# Side-chain swaps in a minibinder against fungal Rpb7

The target, fungal RNA polymerase II subunit Rpb7: MPFFLKELSLTISLHPSYFGPRMQDYLKAKLLADVEGTCSGQYGYIICVLDSNTIDIDKGRVVPGQGFAEFEVKYRAVLWRPFRGEVVDAIVTTVNKMGFFANIGPLNVFVSSHLVPPDMKFDPTANPPNYSGEDQVIEKGSNVRLKIVGTRTDATEIFAIATMKEDYLGVL

The starting binder, a helical protein of 84 residues: SELEDLRRFVENLNSVFRISPSVGPWYARRLRRQARELIRDDPYAEEIDRLFRRLIRAIREGDDETVDRLVARVVALLDRIIRR

Predicted starting complex, target first:
Amino acid sequence: MPFFLKELSLTISLHPSYFGPRMQDYLKAKLLADVEGTCSGQYGYIICVLDSNTIDIDKGRVVPGQGFAEFEVKYRAVLWRPFRGEVVDAIVTTVNKMGFFANIGPLNVFVSSHLVPPDMKFDPTANPPNYSGEDQVIEKGSNVRLKIVGTRTDATEIFAIATMKEDYLGVL
Amino acid sequence: SELEDLRRFVENLNSVFRISPSVGPWYARRLRRQARELIRDDPYAEEIDRLFRRLIRAIREGDDETVDRLVARVVALLDRIIRR
């Protein structure tokens, strides 16, 4: 599944000491720092904020008794989320006897040892540990092609599991 | 349109690279795949694919100026396709 666009909003609090000609730049920087690279569990990973010149910051409102202002900031972002059945290329990060972890851009996925091709065997004596076959190795840094078989989403994370046990999958 | 979306995604690629160098090459490779699907019969398809290959290499090397130049070239070719 490719990337998609979505309009999002965030409330940012600002102390009056930041009021002035640089206020807009500060609010834009704060937005990017707070949202880029994070997971909105419902919508997926925020890859980047688009077109910083199109960020819409309202007039703000002073919060009585506190002395700071709250601003509603509207922005557009590039989003990405994994889908069940998607074939993806990933980079292996950790290998152990129960399987291996790999990254698909911002997402970490797990491949159970039961979902590794049976001709590849776990070698606990290797440093780092790996799964080895005839002329292929799954180790930290390997490029692999996987199929996502399940995902779970909570408020701030997406968890995914994948298989390598199909004809079009494997070490690249 | 999907092609106009691709153009926007490419245009913002340098921002993705600056924000997350580890995600940047992944983002560019997926955009290359999307471009192949959307424009495979277009006369510019081979040139755009070669530009993506150079772009991915420039991102990995951290060559920000080359990334900007290549993004601009890809966007320009996509604009020509969109306007037909």
């Amino acid at each position: 599944m490719p990337f998609f666009l979505k309009e999002l909003s965030l409330t940012i609090s600002l102390h009056p000491s930041y009021f002035g000609p640089r206020m807009q730049d500060y609010l834009k920087a704060k937005l990017l720092a707070d949202v880029e690279g994070t997971c909105s569990g419902q919508y997926g990973y925020i890859i980047c904020v688009l077109d910083s010149n199109t960020i819409d910051i309202d007039k703000g409102r002073v919060v009585p008794g506190q002395g700071f202002a709250e601003f509603e900031v509207k922005y557009r972002a590039v989003l990405w989320r994994p889908f069940r059945g998607e074939v993806v290329d990933a980079i292996v990060t950790t290998v152990n006897k129960m399987g291996f972890f790999a990254n698909i851009g911002p997402l970490n996925v797990f491949v159970s040892s039961h979902l590794v091709p049976p001709d590849m065997k776990f070698d606990p004596t290797a440093n780092p540990p790996n799964y080895s076959g005839e002329d292929q190795v799954i180790e930290k840094g390997s490029n692999v092609r996987l199929k996502i078989v399940g995902t779970r989403t909570d408020a701030t994370e997406i968890f995914a599991i994948a298989t390598m046990k199909e004809d079009y999958l494997g070490v690249l | 349109s999907e092609l106009e979306d691709l153009r926007r995604f490419v245009e913002n690629l340098n921002s993705v690279f600056r924000i997350s160098p580890s995600v940047g090459p992944w983002y560019a490779r997926r955009l290359r795949r999307q471009a192949r699907e959307l424009i495979r019969d277009d006369p510019y398809a081979e040139e755009i694919d070669r530009l993506f290959r150079r772009l991915i290499r420039a991102i990995r090397e951290g060559d920000d100026e080359t990334v900007d130049r290549l993004v601009a070239r890809v966007v320009a070719l996509l604009d020509r396709i969109i306007r037909r």

The site combines the target's N-terminal segment, Met1 to Leu5, with a largely nonpolar surface that includes Ile47, Cys48, Leu50, Val78, Trp80 and Ile104 to Pro106. The target's charged Glu36, Asp51, Arg76 and Glu86 lie nearby.

All structures and outcomes here are computed, not measured. Each mutant is compared with the template, the best design so far, and swaps always refer to the binder.

## 1. Phe9Ile + Asn12Met + Arg30Trp

Binder Phe9 rests against target Phe3, Phe4, Leu5 and Val78. Asn12 touches target Leu50, while Arg30 meets target Phe3 and forms a salt bridge with Glu86. Is predicted binding lower or higher after these swaps?

Far lower. No reliable binding arrangement emerges. Losing the aromatic ring or the salt bridge could contribute.

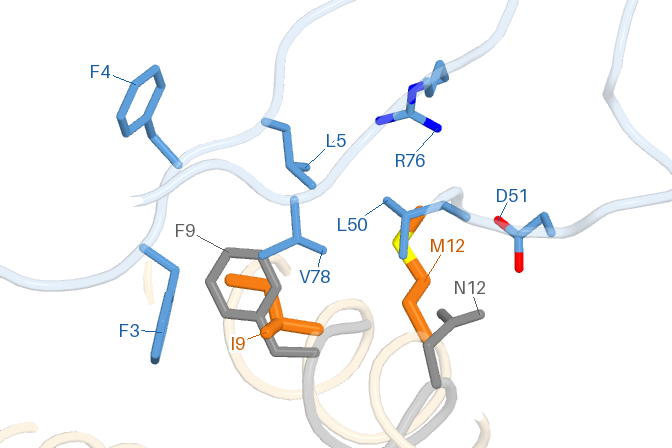
Phe9Ile and Asn12Met are overlaid on the template's pose, with old side chains gray, new ones orange, and target residues including Phe3, Leu5 and Leu50 blue. These views use one predicted model apiece and draw its polar contacts as dashes; only those that persist from model to model count as bonds in the text.

## 2. Trp26Leu + Tyr27Phe

Binder Trp26 spans target Phe3, Ile47, Trp80 and Ile104 to Pro106, and Tyr27 also touches target Phe3 and Ile47. What effect are these swaps expected to have?

They are expected to diminish binding greatly, and the binder cannot be placed with confidence. Leucine probably covers too little of this broad patch, though tyrosine's lost hydroxyl may also matter.

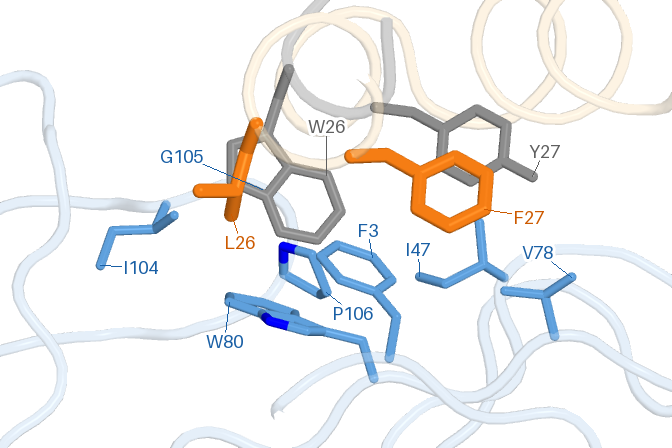
Trp26Leu and Tyr27Phe appear beside target Phe3, Ile47, Trp80 and Pro106.

## 3. Arg30Ile + Gln34Glu

Binder Arg30 contacts target Phe3 and Glu86, while Gln34 only grazes target Pro2. Is this mutant predicted to bind worse than the template?

No, better, and it becomes the template. Ile30 gives up the salt bridge and lies against target Pro2 and Phe3. Glu34 touches target Met1 and Pro2, hydrogen-bonding to Met1's backbone. Binder Leu6, Arg8 and Val23 also gain contacts, suggesting that the swaps together give a closer fit.

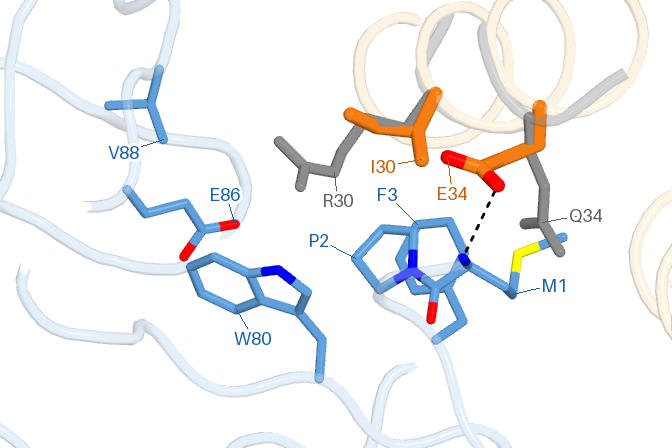
Arg30Ile and Gln34Glu are shown with target Met1, Pro2, Phe3 and Glu86.

## 4. Phe9Val + Val23Tyr

Binder Phe9 now meets target Met1, Phe3, Leu5 and Val78, and Val23 touches target Pro106. Is modelled binding impaired by these swaps?

Yes, severely, with no dependable pose. Valine may underfill the ring's space, tyrosine may crowd the target's loop, or both.

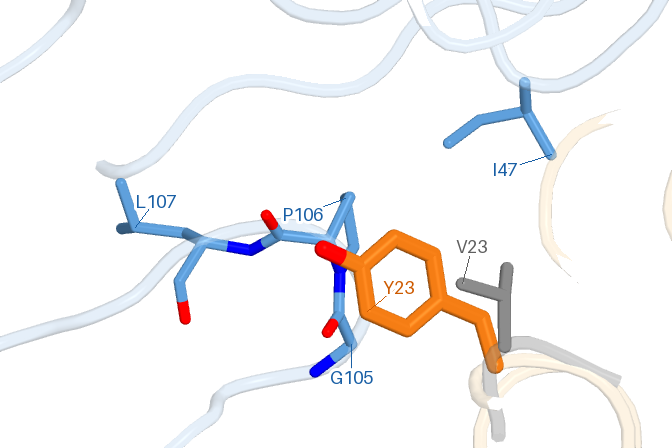
Val23Tyr is overlaid on the template's pose near target Ile47, Gly105 and Pro106.

## 5. Arg8Glu + Phe9Asp

Binder Arg8 touches target Leu5 and Leu50, close to the similarly charged Arg76. Binder Phe9 occupies the adjoining nonpolar patch. What consequence do these swaps have?

Predicted binding becomes much weaker, and the binder's placement is uncertain. The cost of burying aspartate probably outweighs any relief of charge repulsion.

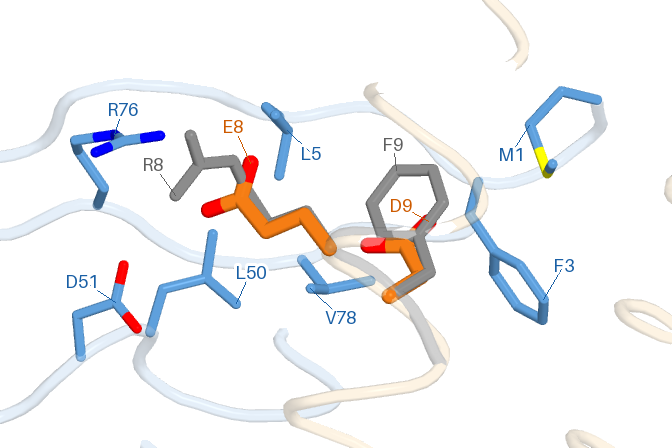
Arg8Glu and Phe9Asp are overlaid on the template's pose beside target Phe3, Leu5 and Arg76.

## 6. Leu6Glu + Ile19Lys + Glu34Phe

Binder Leu6 and Glu34 both contact target Met1, while Ile19 lies against target Glu36 and Cys48. Is computed binding lower or higher after these swaps?

Much lower, with no convincing complex. Two nonpolar contact residues become charged and a hydrogen-bonding side chain disappears; any of these could be responsible.

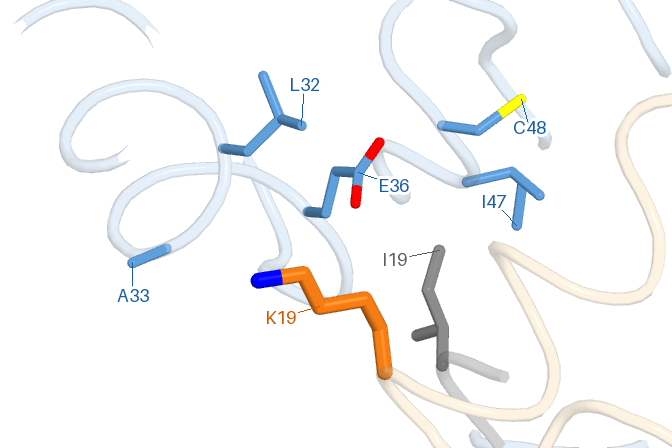
Ile19Lys is shown with target Leu32, Glu36 and Cys48.

## 7. Phe9Asn

The binder's Phe9 ring sits among target Met1, Phe3, Leu5 and Val78. What is the expected effect of asparagine here?

Binding is expected to fall sharply, and no trustworthy pose remains. This single swap isolates position 9, where a small polar amide seems a poor substitute for a hydrophobic ring.

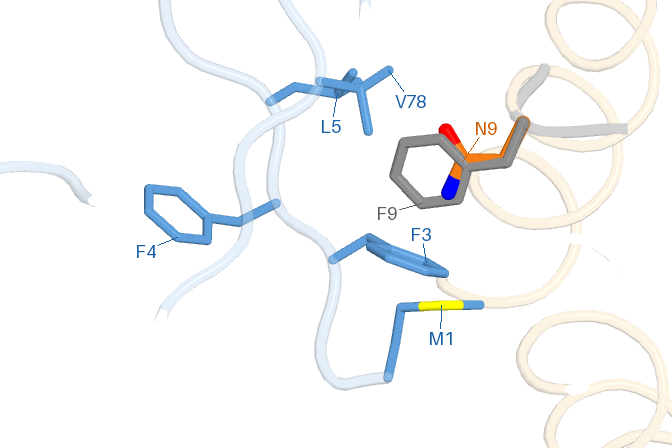
Phe9Asn is overlaid on the template's pose among target Met1, Phe3, Leu5 and Val78.

## 8. Phe9Leu + Ile19Val

Binder Phe9 reaches target Leu5 within its patch, and Ile19 touches target Glu36 and Cys48. Is this mutant predicted to bind worse than the template?

Yes, worse. Leu9 keeps target Met1, Phe3 and Val78 but misses Leu5. Val19 keeps only target Glu36, and binder Leu31 loses target Met1. Leucine seems to replace the ring only partly, though the two effects are not separated.

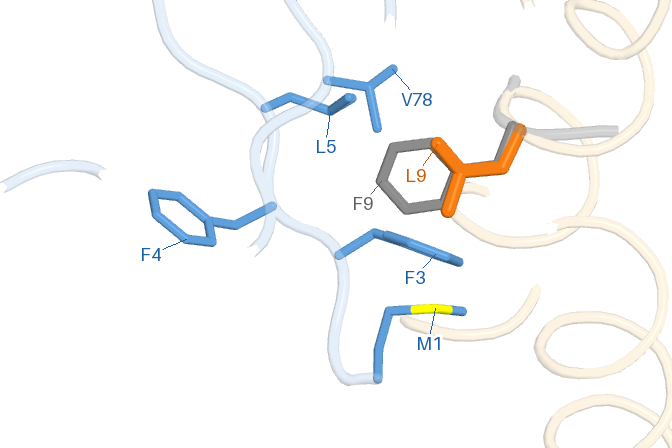
Phe9Leu appears with target Met1, Phe3, Leu5 and Val78.

## 9. Phe9Glu

Binder Phe9 touches only nonpolar target residues, including Phe3 and Val78. Is predicted binding impaired by glutamate?

Yes, heavily, and the binder finds no clear position. A carboxylate would probably shed water here without gaining a compensating partner.

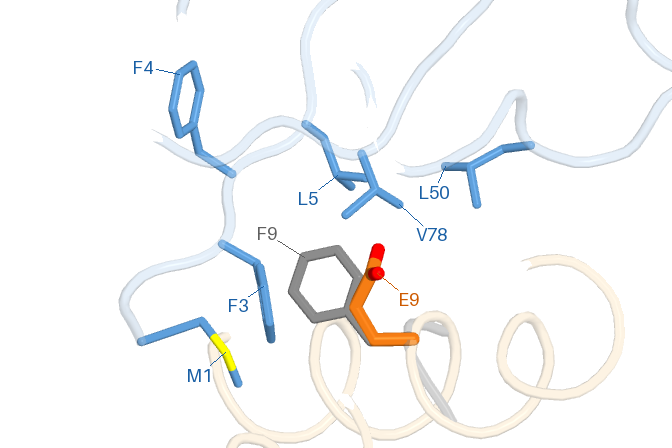
Phe9Glu is overlaid on the template's pose near target Phe3, Leu5 and Val78.

## 10. Phe9Met + Trp26Thr

Binder Phe9 and Trp26 share target Phe3, and the tryptophan extends to target Trp80 and Pro106. What consequence does replacing both have?

Modelled binding becomes far weaker, and the binder sits differently. Met9 touches target Leu50 and Val78, while Thr26 merely brushes target Phe3. The two aromatics together probably help set the binder's orientation.

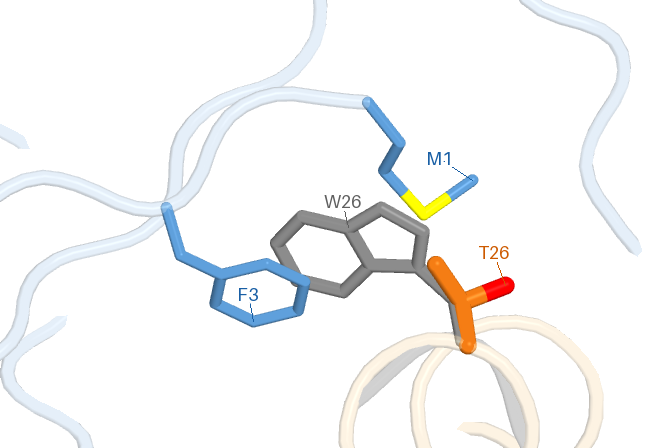
Trp26Thr is shown near target Met1 and Phe3, with the template overlaid on the mutant's pose.

## 11. Leu55Ile + Glu61Arg

Leu55 and Glu61, in the binder's third helix, make no lasting contact with the target. Is predicted binding lower or higher after these swaps?

Higher, and both are carried forward. Neither new residue steadily touches the target, so contacts do not explain the gain.

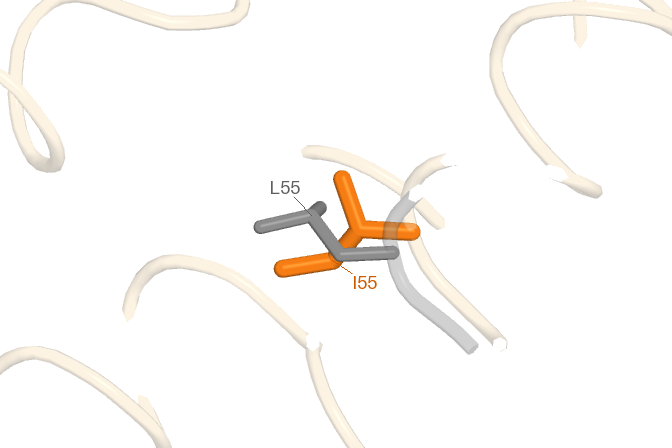
Leu55Ile is shown with no target residue close enough to draw.

## 12. Asn12Gln + Ile19Val + Arg33Thr

Binder Asn12 touches target Cys48 and Leu50, Ile19 meets target Glu36 and Cys48, and Arg33 skims target Pro2. What effect is expected from these swaps?

They are expected to enhance binding, and all three join the template. Gln12 keeps the same partners, Val19 retains only target Glu36, and Thr33 has no persistent contact. Binder Ser15 now reaches target Cys48, so the first helix may sit more favorably.

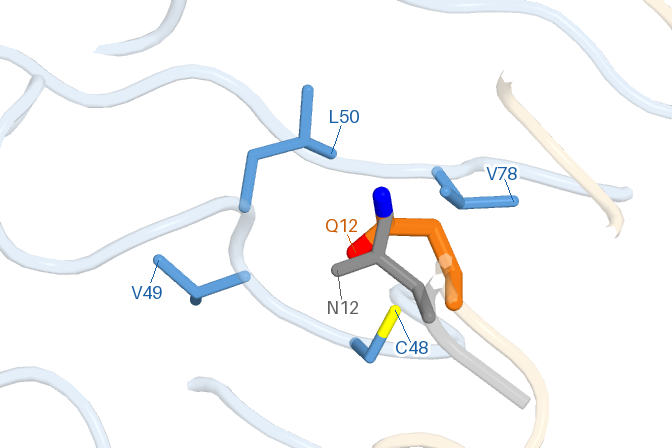
Asn12Gln appears beside target Cys48, Val49 and Leu50.

## 13. Leu6Phe + Phe9Val + Tyr27Ala

Binder Leu6 touches target Met1, Phe9 covers the target's N-terminal segment and Val78, and Tyr27 meets target Phe3 and Ile47. Is this mutant computed to bind worse than the template?

Yes, far worse, with no credible docking. Removing two rings around target Phe3 probably leaves gaps, and the added bulk at binder position 6 may also interfere.

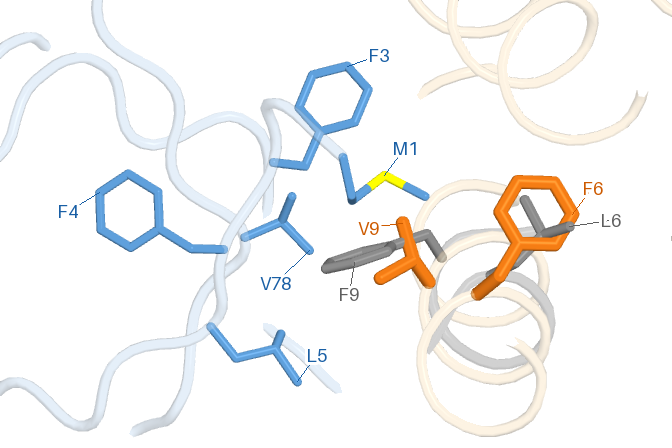
Leu6Phe and Phe9Val are overlaid on the template's pose near target Met1, Phe3 and Leu5.

## 14. Gln12Asn

Binder Gln12 lies against target Cys48 and Leu50. Is predicted binding impaired by returning to asparagine?

Yes, it is impaired. Asn12 touches the same residues, but binder Ser15 loses target Cys48. This isolates a benefit of glutamine, whose extra methylene may let the helix settle better.

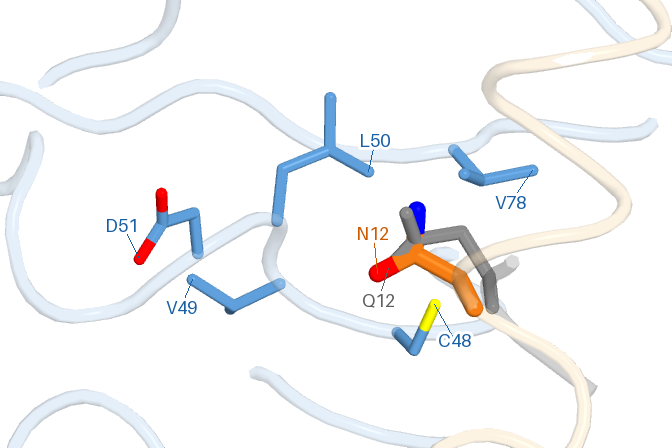
Gln12Asn is shown with target Cys48, Leu50 and Asp51.

## 15. Arg8Ile

Binder Arg8 touches target Leu5 and lies near target Arg76. What consequence does isoleucine have?

Predicted binding becomes stronger, and the swap is kept. Ile8 preserves the contact with target Leu5, so the gain probably comes from removing repulsion between positive charges.

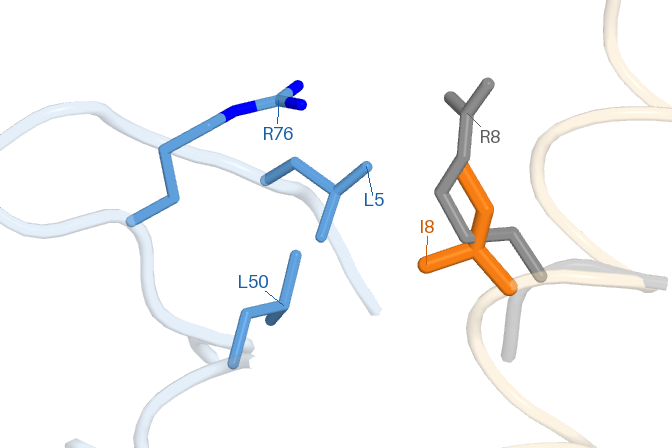
Arg8Ile appears beside target Leu5, Leu50 and Arg76.

## 16. Trp26Ser + Leu31Ile

Binder Trp26 covers target Phe3, Trp80 and Ile104 to Pro106, while Leu31 touches target Met1 and Phe3. Is modelled binding lower or higher after these swaps?

Far lower, without a well-defined pose. Trading the large indole for a small polar serine is the likelier cause, though branching at position 31 may contribute.

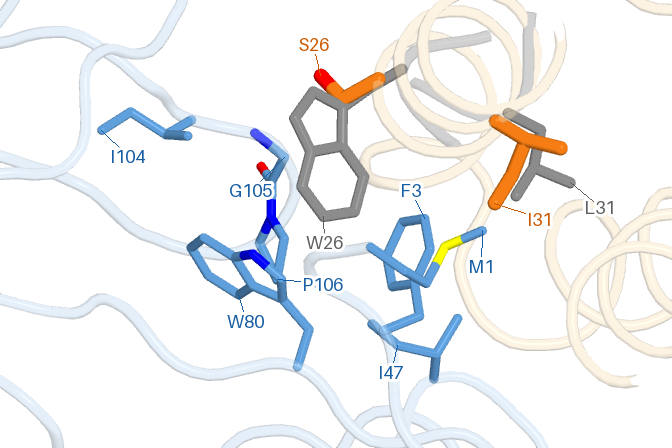
Trp26Ser and Leu31Ile are overlaid on the template's pose near target Met1, Phe3, Trp80 and Pro106.

## The best design

Mutant 15 ranks best, with predicted binding far better than the start's. It carries Arg8Ile + Asn12Gln + Ile19Val + Arg30Ile + Arg33Thr + Gln34Glu + Leu55Ile + Glu61Arg. Its confidently modelled interface also includes a salt bridge from binder Arg18 to target Glu36.

Its sequence: SELEDLRIFVEQLNSVFRVSPSVGPWYARILRTEARELIRDDPYAEEIDRLFRRIIRAIRRGDDETVDRLVARVVALLDRIIRR

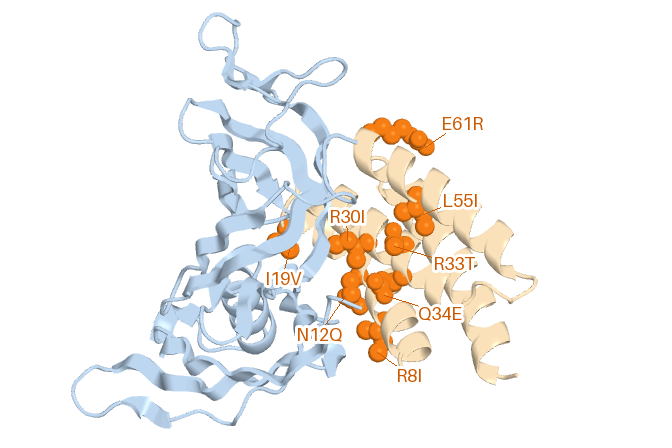
The final complex shows the target in pale blue and the binder in pale orange, with side chains that differ from the start as orange spheres.

## What this target wants

The predictions favor large aromatics around target Phe3. Binder Phe9 has the clearest support, since single swaps to asparagine or glutamate are very costly and every mutant with an aliphatic replacement also ranks lower. Trp26 appears to anchor the target's Trp80 and Pro106 patch, with Tyr27 alongside, although neither is swapped alone.

Around this core, the predictions prefer glutamine to asparagine at binder position 12, and isoleucine to arginine at position 8, near target Arg76. Binder Ile30 and Glu34 are favored as a pair, offering nonpolar packing and a backbone hydrogen bond at the target's N-terminus. Binder Ile55 and Arg61 help together for reasons that remain unclear.

For good predicted binding, avoid shrinking the aromatic anchors, putting polar or charged groups into the patch around target Leu5 and Val78, or facing target Arg76 with another positive charge.